Substitutions in an antibody Fv against a bacterial Ner DNA-binding domain

Target, a bacterial Ner winged helix-turn-helix DNA-binding domain-containing protein: MMQQDWHPADIIAALKKRGTSLAAVSRNAGLASSTLTNALNRRWPKGERLIAEALGIAPEQIWPSRYR

Starting Fv, heavy and light variable domains: VH: EVQLVQSGAEVKKPGASVKVSCKASGYTITDHIHHWVRQAPGQGLEWIGYINLFLDKITYRRKFQGRVTMTADTSTSTVYMELSSLRSEDTAVYYCARQKFPVTIGIIDIYWGQGTLVTVSS VL: DVQVTQSPSSLSASVGDRVTITCRSSQSIEDPDEVNVVSWYLHKPGKAPQLLIYENKNRASGVPDRFSGSGSGTDFTLTISSLQPEDFATYYCQQFYGGKMTFGQGTKVEIK

Co-folded model of the target and the binder:
Amino acid sequence: MMQQDWHPADIIAALKKRGTSLAAVSRNAGLASSTLTNALNRRWPKGERLIAEALGIAPEQIWPSRYR
Amino acid sequence: EVQLVQSGAEVKKPGASVKVSCKASGYTITDHIHHWVRQAPGQGLEWIGYINLFLDKITYRRKFQGRVTMTADTSTSTVYMELSSLRSEDTAVYYCARQKFPVTIGIIDIYWGQGTLVTVSS
Amino acid sequence: DVQVTQSPSSLSASVGDRVTITCRSSQSIEDPDEVNVVSWYLHKPGKAPQLLIYENKNRASGVPDRFSGSGSGTDFTLTISSLQPEDFATYYCQQFYGGKMTFGQGTKVEIK
């Protein structure tokens, strides 16, 4: 059975539970607040790594479909 | 242990250029952001820009656009800032600062170099 | 570039005093969906700046809980609840907006 990609809402909620936000992760990377949202909508390996590192898990655990 | 060691003090004439180096040890520079900040005598801190080696993105404050160039040499673990067309008001202590990735729980971890005095005088 | 104004530019205080420093950003006109976010730094002569507060209100690692930050929009505040001898320094707010940073002019906190 293939694992499904996390829903964007679950990613956002998981970041908030860890005391941060997608916007904060984006700003910490030197980007505008909304720029990292692009990683939710399309493949962007380095943006995905930023989110995954903020969550403390590997990017392939969040987006299995992008890392086959 | 993280270290940022900057090049030594420089004295330049108006119209010249200066290239300040910032040699990193204890981490891999390609995973991080390196900022450049200066402080003129009797003045506050002024952000010049950054080189983000993780995203391959360089951003300058508009004031410095056209006079500043930030580069890196990964083989020597060194980042550089070059400022051209120097004027007396460019006299300042110039700092490099590394912003660490990954960010733990939204915490910003910044490590500063020791500063480089650049004096512009005729 | 967005401008940032700190207030006051200097103040005199005694150990134990509550100190409040404010930071006001110019109104953004570039992107109505972007927000101003502030960090606060402590700077002493001959030393590198020390980050105190990031993302408006979060204390950096190792920063005592007497330091707190608040605010949003264009108005931001650093509060030192009980000033200690090591807190006499110059404080900077640093605004982040759209990938760019701007430091305030600084607030020098001096012993009374």
């Amino acid at each position: 059975m293939m694992q499904q990609d996390w829903h964007p809402a679950d990613i956002i909620a998981a970041l908030k539970k860890r005391g941060t936000s997608l916007a904060a992760v984006s700003r910490n990377a030197g980007l505008a607040s909304s720029t990292l949202t692009n990683a939710l909508n399309r493949r962007w390996p380095k943006g995905e790594r930023l989110i995954a590192e903020a969550l403390g898990i590997a990017p392939e655990q969040i987006w299995p479909s992008r890392y086959r | 242990e993280v270290q940022l060691v900057q090049s030594g003090a420089e004295v330049k004439k108006p119209g010249a250029s200066v290239k300040v180096s910032c040699k990193a040890s204890g981490y891999t520079i390609t995973d991080h952001i390196h900022h450049w900040v200066r402080q003129a005598p009797g003045q506050g801190l002024e952000w010049i820009g950054y080189i983000n080696l993780f995203l391959d993105k360089i951003t300058y404050r508009r004031k410095f656009q056209g006079r500043v160039t930030m580069t890196a040499d990964t083989s020597t673990s060194t980042v550089y800032m070059e400022l051209s067309s120097l004027r007396s008001e460019d006299t300042a202590v110039y700092y490099c600062a590394r912003q660490k990735f990954p960010v733990t729980i939204g915490i910003i971890d910044i490590y500063w170099g020791q500063g480089t005095l650049v004096t512009v005088s005729s | 570039d967005v401008q940032v104004t700190q207030s006051p530019s200097s103040l005199s205080a005694s150990v134990g005093d509550r100190v409040t420093i404010t930071c006001r950003s110019s109104q953004s006109i570039e992107d109505p969906d972007e927000v101003n976010v502030v960090s606060w730094y402590l700077h002493k002569p001959g030393k590198a700046p020390q980050l105190l507060i990031y993302e408006n209100k979060n204390r950096a690692s190792g920063v005592p809980d007497r330091f707190s930050g608040s605010g949003s929009g264009t108005d931001f505040t650093l509060t030192i609840s009980s000033l200690q001898p090591e807190d006499f320094a110059t404080y900077y707010c640093q605004q982040f907006y759209g990938g760019k940073m701007t430091f305030g002019q600084g607030t020098k906190v001096e012993i009374k």

The site centred on target Arg27 to Ser33, where a helix ended and ran into a loop with accessible backbone. In the starting design, heavy Gln99, Asn52 and Tyr50 hydrogen-bonded to the backbone of target Asn28, Ala29 and Gly30, respectively. Light Glu34 bonded to target Ser33, and light Glu55 formed a salt bridge with target Arg27. The heavy chain also reached a second target helix, which carried Lys46, Arg49, Leu50 and Glu53.

All structures and binding effects described here were computed rather than measured. Residues are numbered sequentially along each chain, not by an antibody scheme. Each mutant was compared with the working design, meaning the best one up to that point.

Mutant 1. With heavy N52L and heavy V103T, interaction with the target was predicted to be strongly disfavoured. Heavy Asn52, in CDR-H2, had hydrogen-bonded to the backbone of target Ala29, which a leucine side chain cannot do. Heavy Val103, in CDR-H3, had rested against target Asn28, and threonine offered a similar shape with more polarity. The lost bond was a plausible cause, but the mutant could not be placed reliably on the target and the two effects were not separated. The starting design remained the working design.

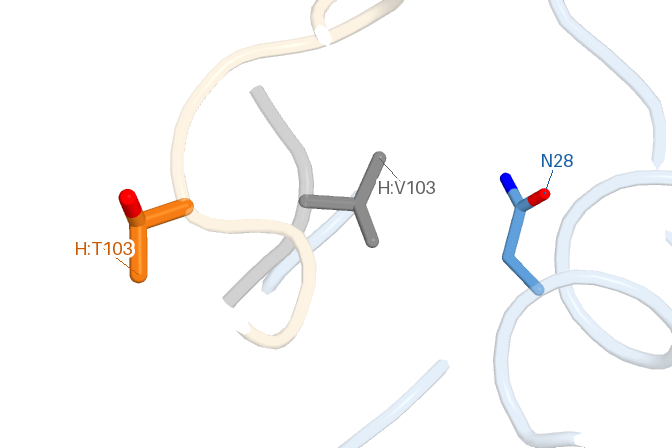
Heavy V103T beside target Asn28, with the mutant laid onto the earlier pose, the old side chain in gray, the new one in orange and the target in blue. Here and below, any dashes link polar atoms that lie close in one sampled model; the text follows the consensus of the predictions, so the two can differ.

Mutant 2. Heavy I33W with light G98L appeared to leave predicted affinity far lower. Heavy Ile33, in CDR-H1, had packed against target Ala29, while light Gly98, in CDR-L3, had only grazed target Ala32. Both substitutions added bulk near the target's helix end and loop, so crowding may have been responsible, although no dependable bound structure emerged to show it. Neither was kept.

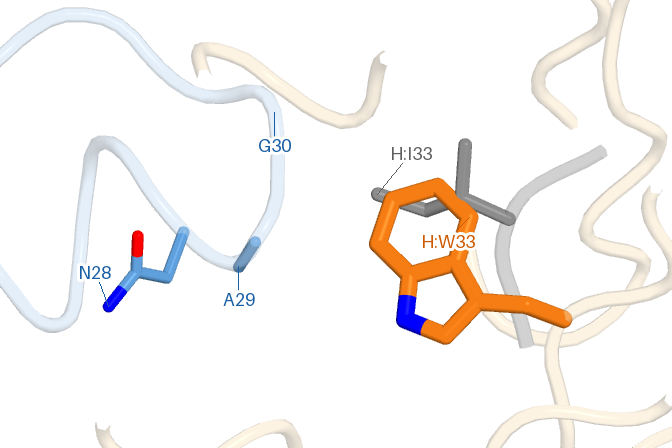
Heavy I33W with target Asn28, Ala29 and Gly30.

Mutant 3. Modelling suggested that, upon light V35L and light E55L, the binder lost much of its affinity. Light Val35, in CDR-L1, had made marginal contact with target Arg27 and Ser33. Light Glu55, in CDR-L2, had lain against target Ala24 and paired with the charge of target Arg27. Leucine could not supply that salt bridge, which probably contributed, but the mutant's binding geometry was uncertain and a cost from light V35L could not be excluded. The pair was dropped.

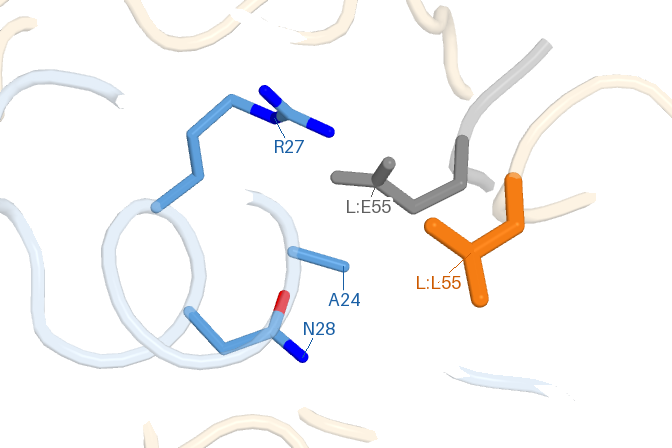
Light E55L, laid onto the earlier pose, with target Ala24, Arg27 and Asn28.

Mutant 4. Under heavy L55Y and light E34N, binding was computed to be much less favourable. Heavy Leu55, in CDR-H2, had packed against target Leu31 and Lys46. Light Glu34, in CDR-L1, had touched target Ala32 and hydrogen-bonded to both the backbone and side chain of target Ser33. Tyrosine needs more room than leucine, and asparagine is shorter than glutamate and uncharged, so either could have disturbed the fit. There was no trustworthy pose to decide between them, and the working design stood.

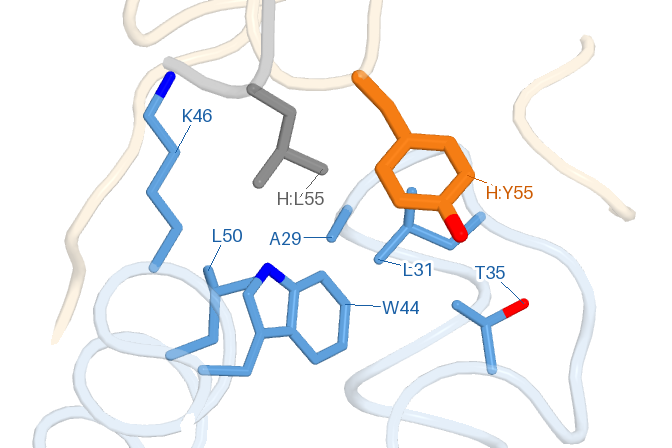
Heavy L55Y among target residues including Leu31, Trp44, Lys46 and Leu50.

Mutant 5. Heavy I33L with light V37I seemed to leave computed affinity about where it was. Leucine at heavy 33 only brushed target Ala29 and Gly30, where isoleucine had packed against Ala29. Isoleucine at light 37, in CDR-L1, kept the valine's contact with target Arg27. These conservative aliphatic exchanges appeared tolerable together, but they were not carried forward.

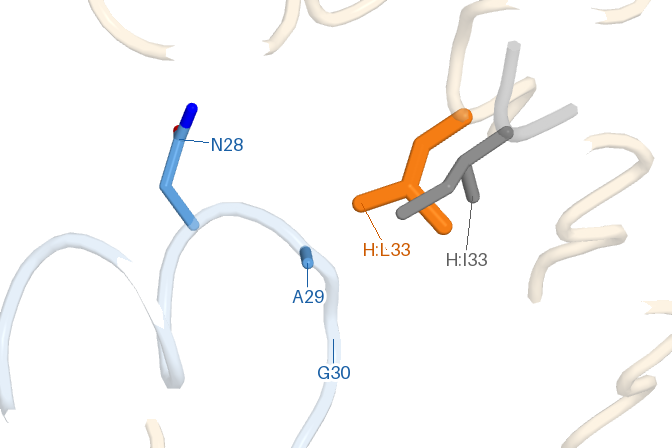
Heavy I33L with target Asn28, Ala29 and Gly30.

Mutant 6. Modelling indicated that, with light K57S and light M101Y, the binder gained affinity. Light 57, in CDR-L2, had no persistent target contact as either lysine or serine. Light Met101, in CDR-L3, had none either, whereas tyrosine just reached target Arg27 and Gly30. The ring may have filled space at the interface, or removing a lysine may have eased the approach to a basic surface, but such faint contacts did not explain the gain. This mutant became the working design.

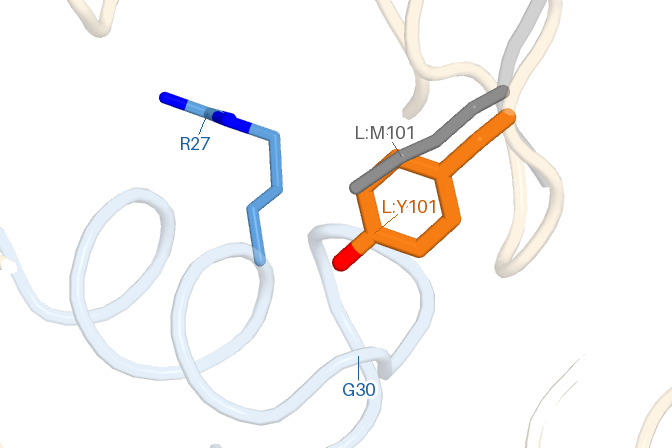
Light M101Y with target Arg27 and Gly30.

Mutant 7. With heavy F101R and light E34D, the interaction was predicted to be disfavoured. In the working design, heavy Phe101 of CDR-H3 lay against target Ala29 and Leu50. Arginine kept the Leu50 contact and made a salt bridge with target Glu53, but it also brought positive charge close to target Arg49. Repulsion, or the cost of placing a charge on a nonpolar patch, may have outweighed the new bridge. Aspartate at light 34 preserved the hydrogen bonds to target Ser33. Neither substitution was retained.

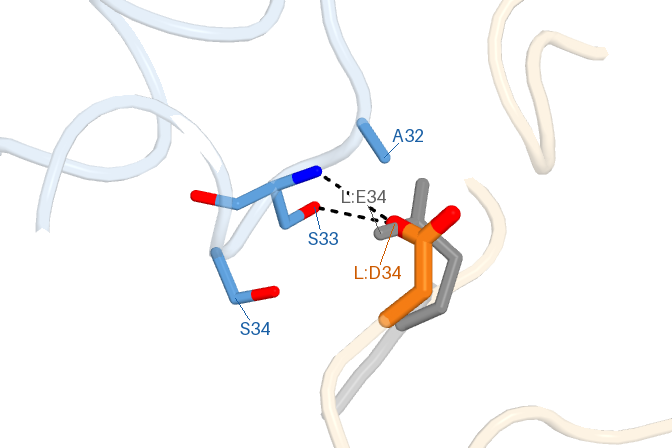
Light E34D with target Ala32, Ser33 and Ser34.

Mutant 8. Light E55M with light F96E appeared to leave modelled affinity far lower. Methionine removed the charge that light Glu55 had offered target Arg27. Light Phe96, in CDR-L3, had covered target Arg27, Gly30 and Leu31, and a glutamate there may have been partly buried without a well-placed partner. Both explanations remained tentative because the complex could not be modelled with confidence. The working design was unchanged.

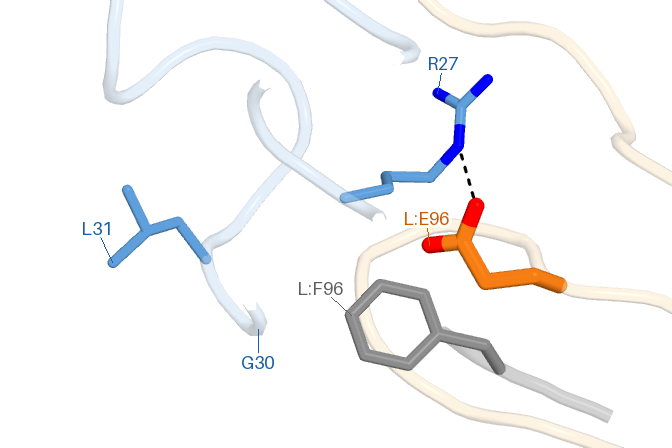
Light F96E with target Arg27, Gly30 and Leu31.

Mutant 9. Calculations suggested that, upon light E55R and light G99A, the binder lost affinity. Reversing the charge at light 55 removed the salt bridge to target Arg27 and the packing against target Ala24, leaving only a glancing contact with target Asn28. Alanine at light 99, in CDR-L3, packed against target Leu31, but light Phe96 lost its own contact there. Light Val35 replaced light Val37 against target Arg27, and heavy Gln99 lost its bond to the backbone of target Asn28. The charge reversal was the likelier cause, though it was not tested alone. The pair was set aside.

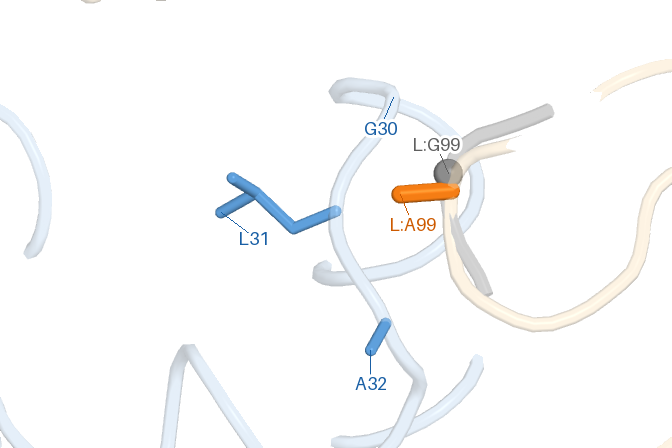
Light G99A with target Gly30, Leu31 and Ala32.

Mutant 10. Under heavy F101V and light D33L, interaction with the target was predicted to be favoured. Valine at heavy 101 stayed against target Ala29 and gave up target Leu50. Light Asp33, in CDR-L1, had skimmed target Ser33 and Ser34, and leucine skimmed only Ser33. Elsewhere, heavy Pro102 gained packing against target Arg49, as did heavy Ile105 against target Arg18. Heavy Asp31 formed a salt bridge with target Arg49, while heavy Asp56 lost one with target Lys46. The smaller valine may have let CDR-H3 settle differently, but the gain belonged to the pair, and both entered the working design.

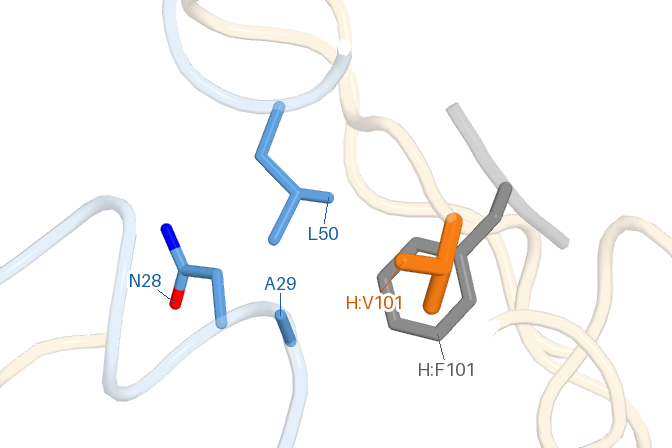
Heavy F101V with target Asn28, Ala29 and Leu50.

Mutant 11. Heavy T104N with light E34D seemed to leave predicted affinity essentially unchanged. Heavy 104, in CDR-H3, traded a hydrogen bond to target Glu53 for one to target Arg18. The shorter acid at light 34 still bonded to target Ser33 but no longer packed against it or target Ala32, while light Leu33 gained contact with target Ser34. These exchanges may have roughly cancelled, and the working design was kept.

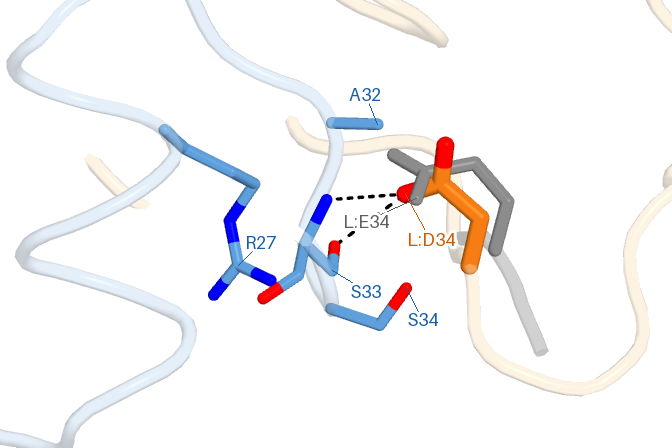
Light E34D with target Arg27, Ala32, Ser33 and Ser34.

Mutant 12. Modelling suggested that, upon heavy I105K and light E34D, the binder retained about the same affinity. Heavy Ile105, in CDR-H3, had nestled against target Arg18, Thr20 and Ala54, whereas lysine only brushed target Arg18 and Glu53. The contacts did not explain why that loss cost so little. Light Asp34 again held its bonds to target Ser33, and its presence in two neutral mutants pointed to heavy F101R as the likelier liability in mutant 7. Neither substitution was adopted.

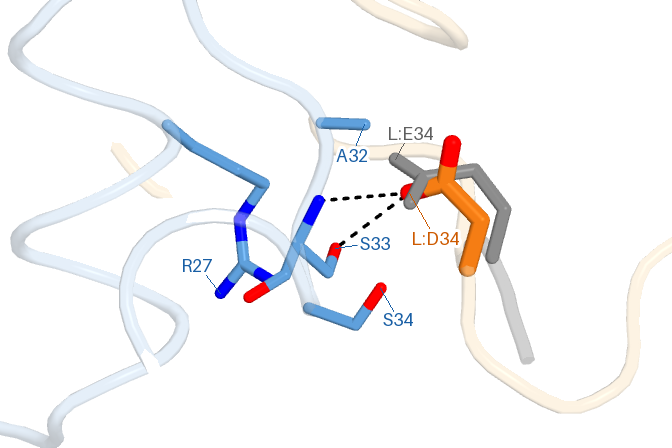
Light E34D beside target Arg27 and Ala32 to Ser34.

Mutant 13. With heavy L55Y and light F96V, binding was computed to be strongly disfavoured. Tyrosine at heavy 55 kept contact with target Leu31 and added packing and a backbone hydrogen bond at target Gly30. Valine at light 96 scarcely reached target Arg27 and lost the ring's contacts with target Gly30 and Leu31. CDR-H3 gained hydrogen bonds to target Asn28 but lost packing against target Arg49 and Thr20. The valine may have left a gap, yet heavy L55Y had also featured in mutant 4 and remained suspect despite its added contacts. Both were discarded.

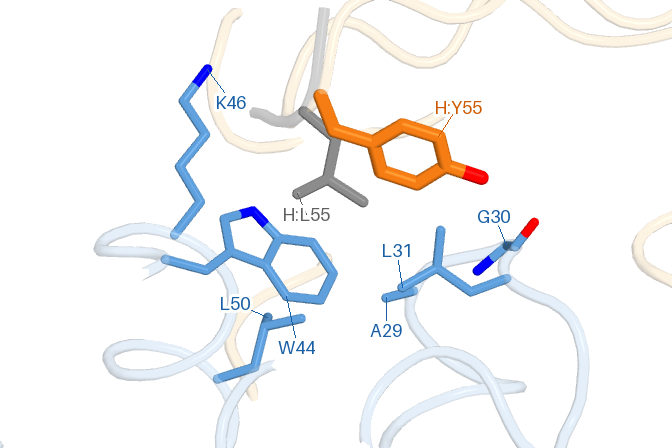
Heavy L55Y among target residues including Gly30, Leu31, Trp44 and Lys46.

Mutant 14. Light V35E with light F96Q appeared to leave predicted affinity higher. Glutamate at light 35 turned a marginal contact into a salt bridge with target Arg27. Glutamine at light 96 gave up packing against target Gly30 and Leu31, but stayed against Arg27 and hydrogen-bonded to its backbone. Heavy Gln99 gained a bond to target Asn28 and light Leu33 met target Ser34, while heavy Pro102 left target Arg49. Fuller engagement of target Arg27 probably explained the gain, and a ring at light 96 was dispensable in this pairing. Both substitutions joined the working design.

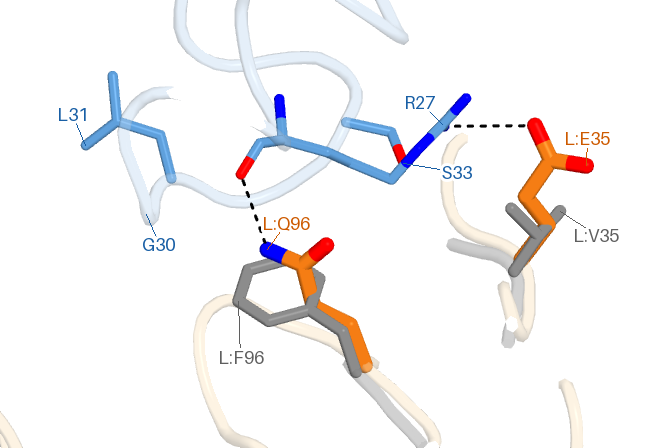
Light F96Q and light V35E with target Arg27, Gly30, Leu31 and Ser33.

Mutant 15. Modelling indicated that, with heavy D56L and heavy I108L, the binder roughly retained its affinity. Heavy Asp56, in CDR-H2, had by then only a faint contact with target Lys46, and leucine had no lasting contact at all. Heavy 108, in CDR-H3, grazed target Asn28 as either residue. Light Glu35 gained packing against target Arg27, and heavy Gln99 lost its bond to the side chain of target Asn28. Both substituted positions seemed peripheral, and the working design stood.

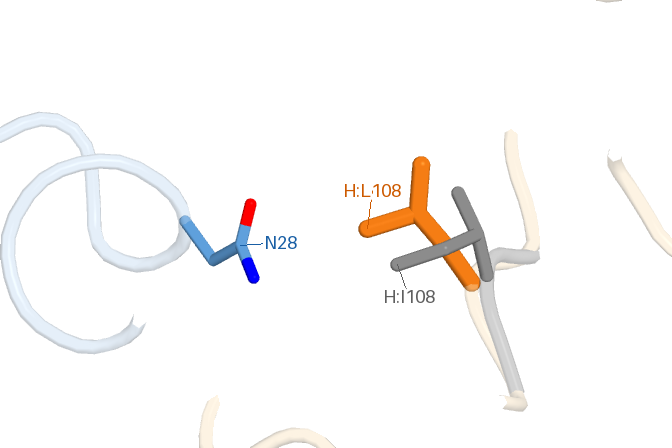
Heavy I108L with target Asn28.

The best design overall was mutant 14, which carried heavy F101V and light D33L, V35E, K57S, F96Q and M101Y. It was predicted to bind far better than the start, and its interface was modelled with confidence.

Final Fv: VH: EVQLVQSGAEVKKPGASVKVSCKASGYTITDHIHHWVRQAPGQGLEWIGYINLFLDKITYRRKFQGRVTMTADTSTSTVYMELSSLRSEDTAVYYCARQKVPVTIGIIDIYWGQGTLVTVSS VL: DVQVTQSPSSLSASVGDRVTITCRSSQSIEDPLEENVVSWYLHKPGKAPQLLIYENSNRASGVPDRFSGSGSGTDFTLTISSLQPEDFATYYCQQQYGGKYTFGQGTKVEIK

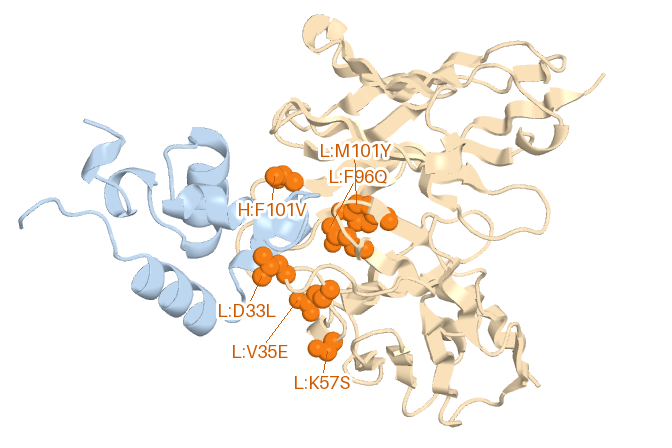
The whole final complex, with the target in pale blue, the binder in pale orange and side chains that differ from the start as orange spheres.

The predictions favoured a binder that surrounded target Arg27, with acids at light 35 and 55, a small aliphatic residue at light 37 and a glutamine at light 96 to reach the backbone. They also favoured designs that kept hydrogen bonds along the adjoining helix end and loop, from heavy Gln99, Asn52 and Tyr50 and from glutamate or aspartate at light 34. Nonpolar packing came from modest aliphatic side chains at heavy 33 and 101 against target Ala29, from heavy Leu55 against target Leu31, and from heavy Phe54 and Pro102 on the second helix. Tyrosine at light 101, serine at light 57 and leucine at light 33 accompanied gains without a clear individual role.

The predictions disfavoured mutants that removed the acid at light 55 or the amide at heavy 52, put large aromatics at heavy 33 or 55, placed arginine at heavy 101 near target Arg49, or used valine or glutamate at light 96. Each of these came with a second substitution, so the cautions apply most firmly to the pairs that were tried.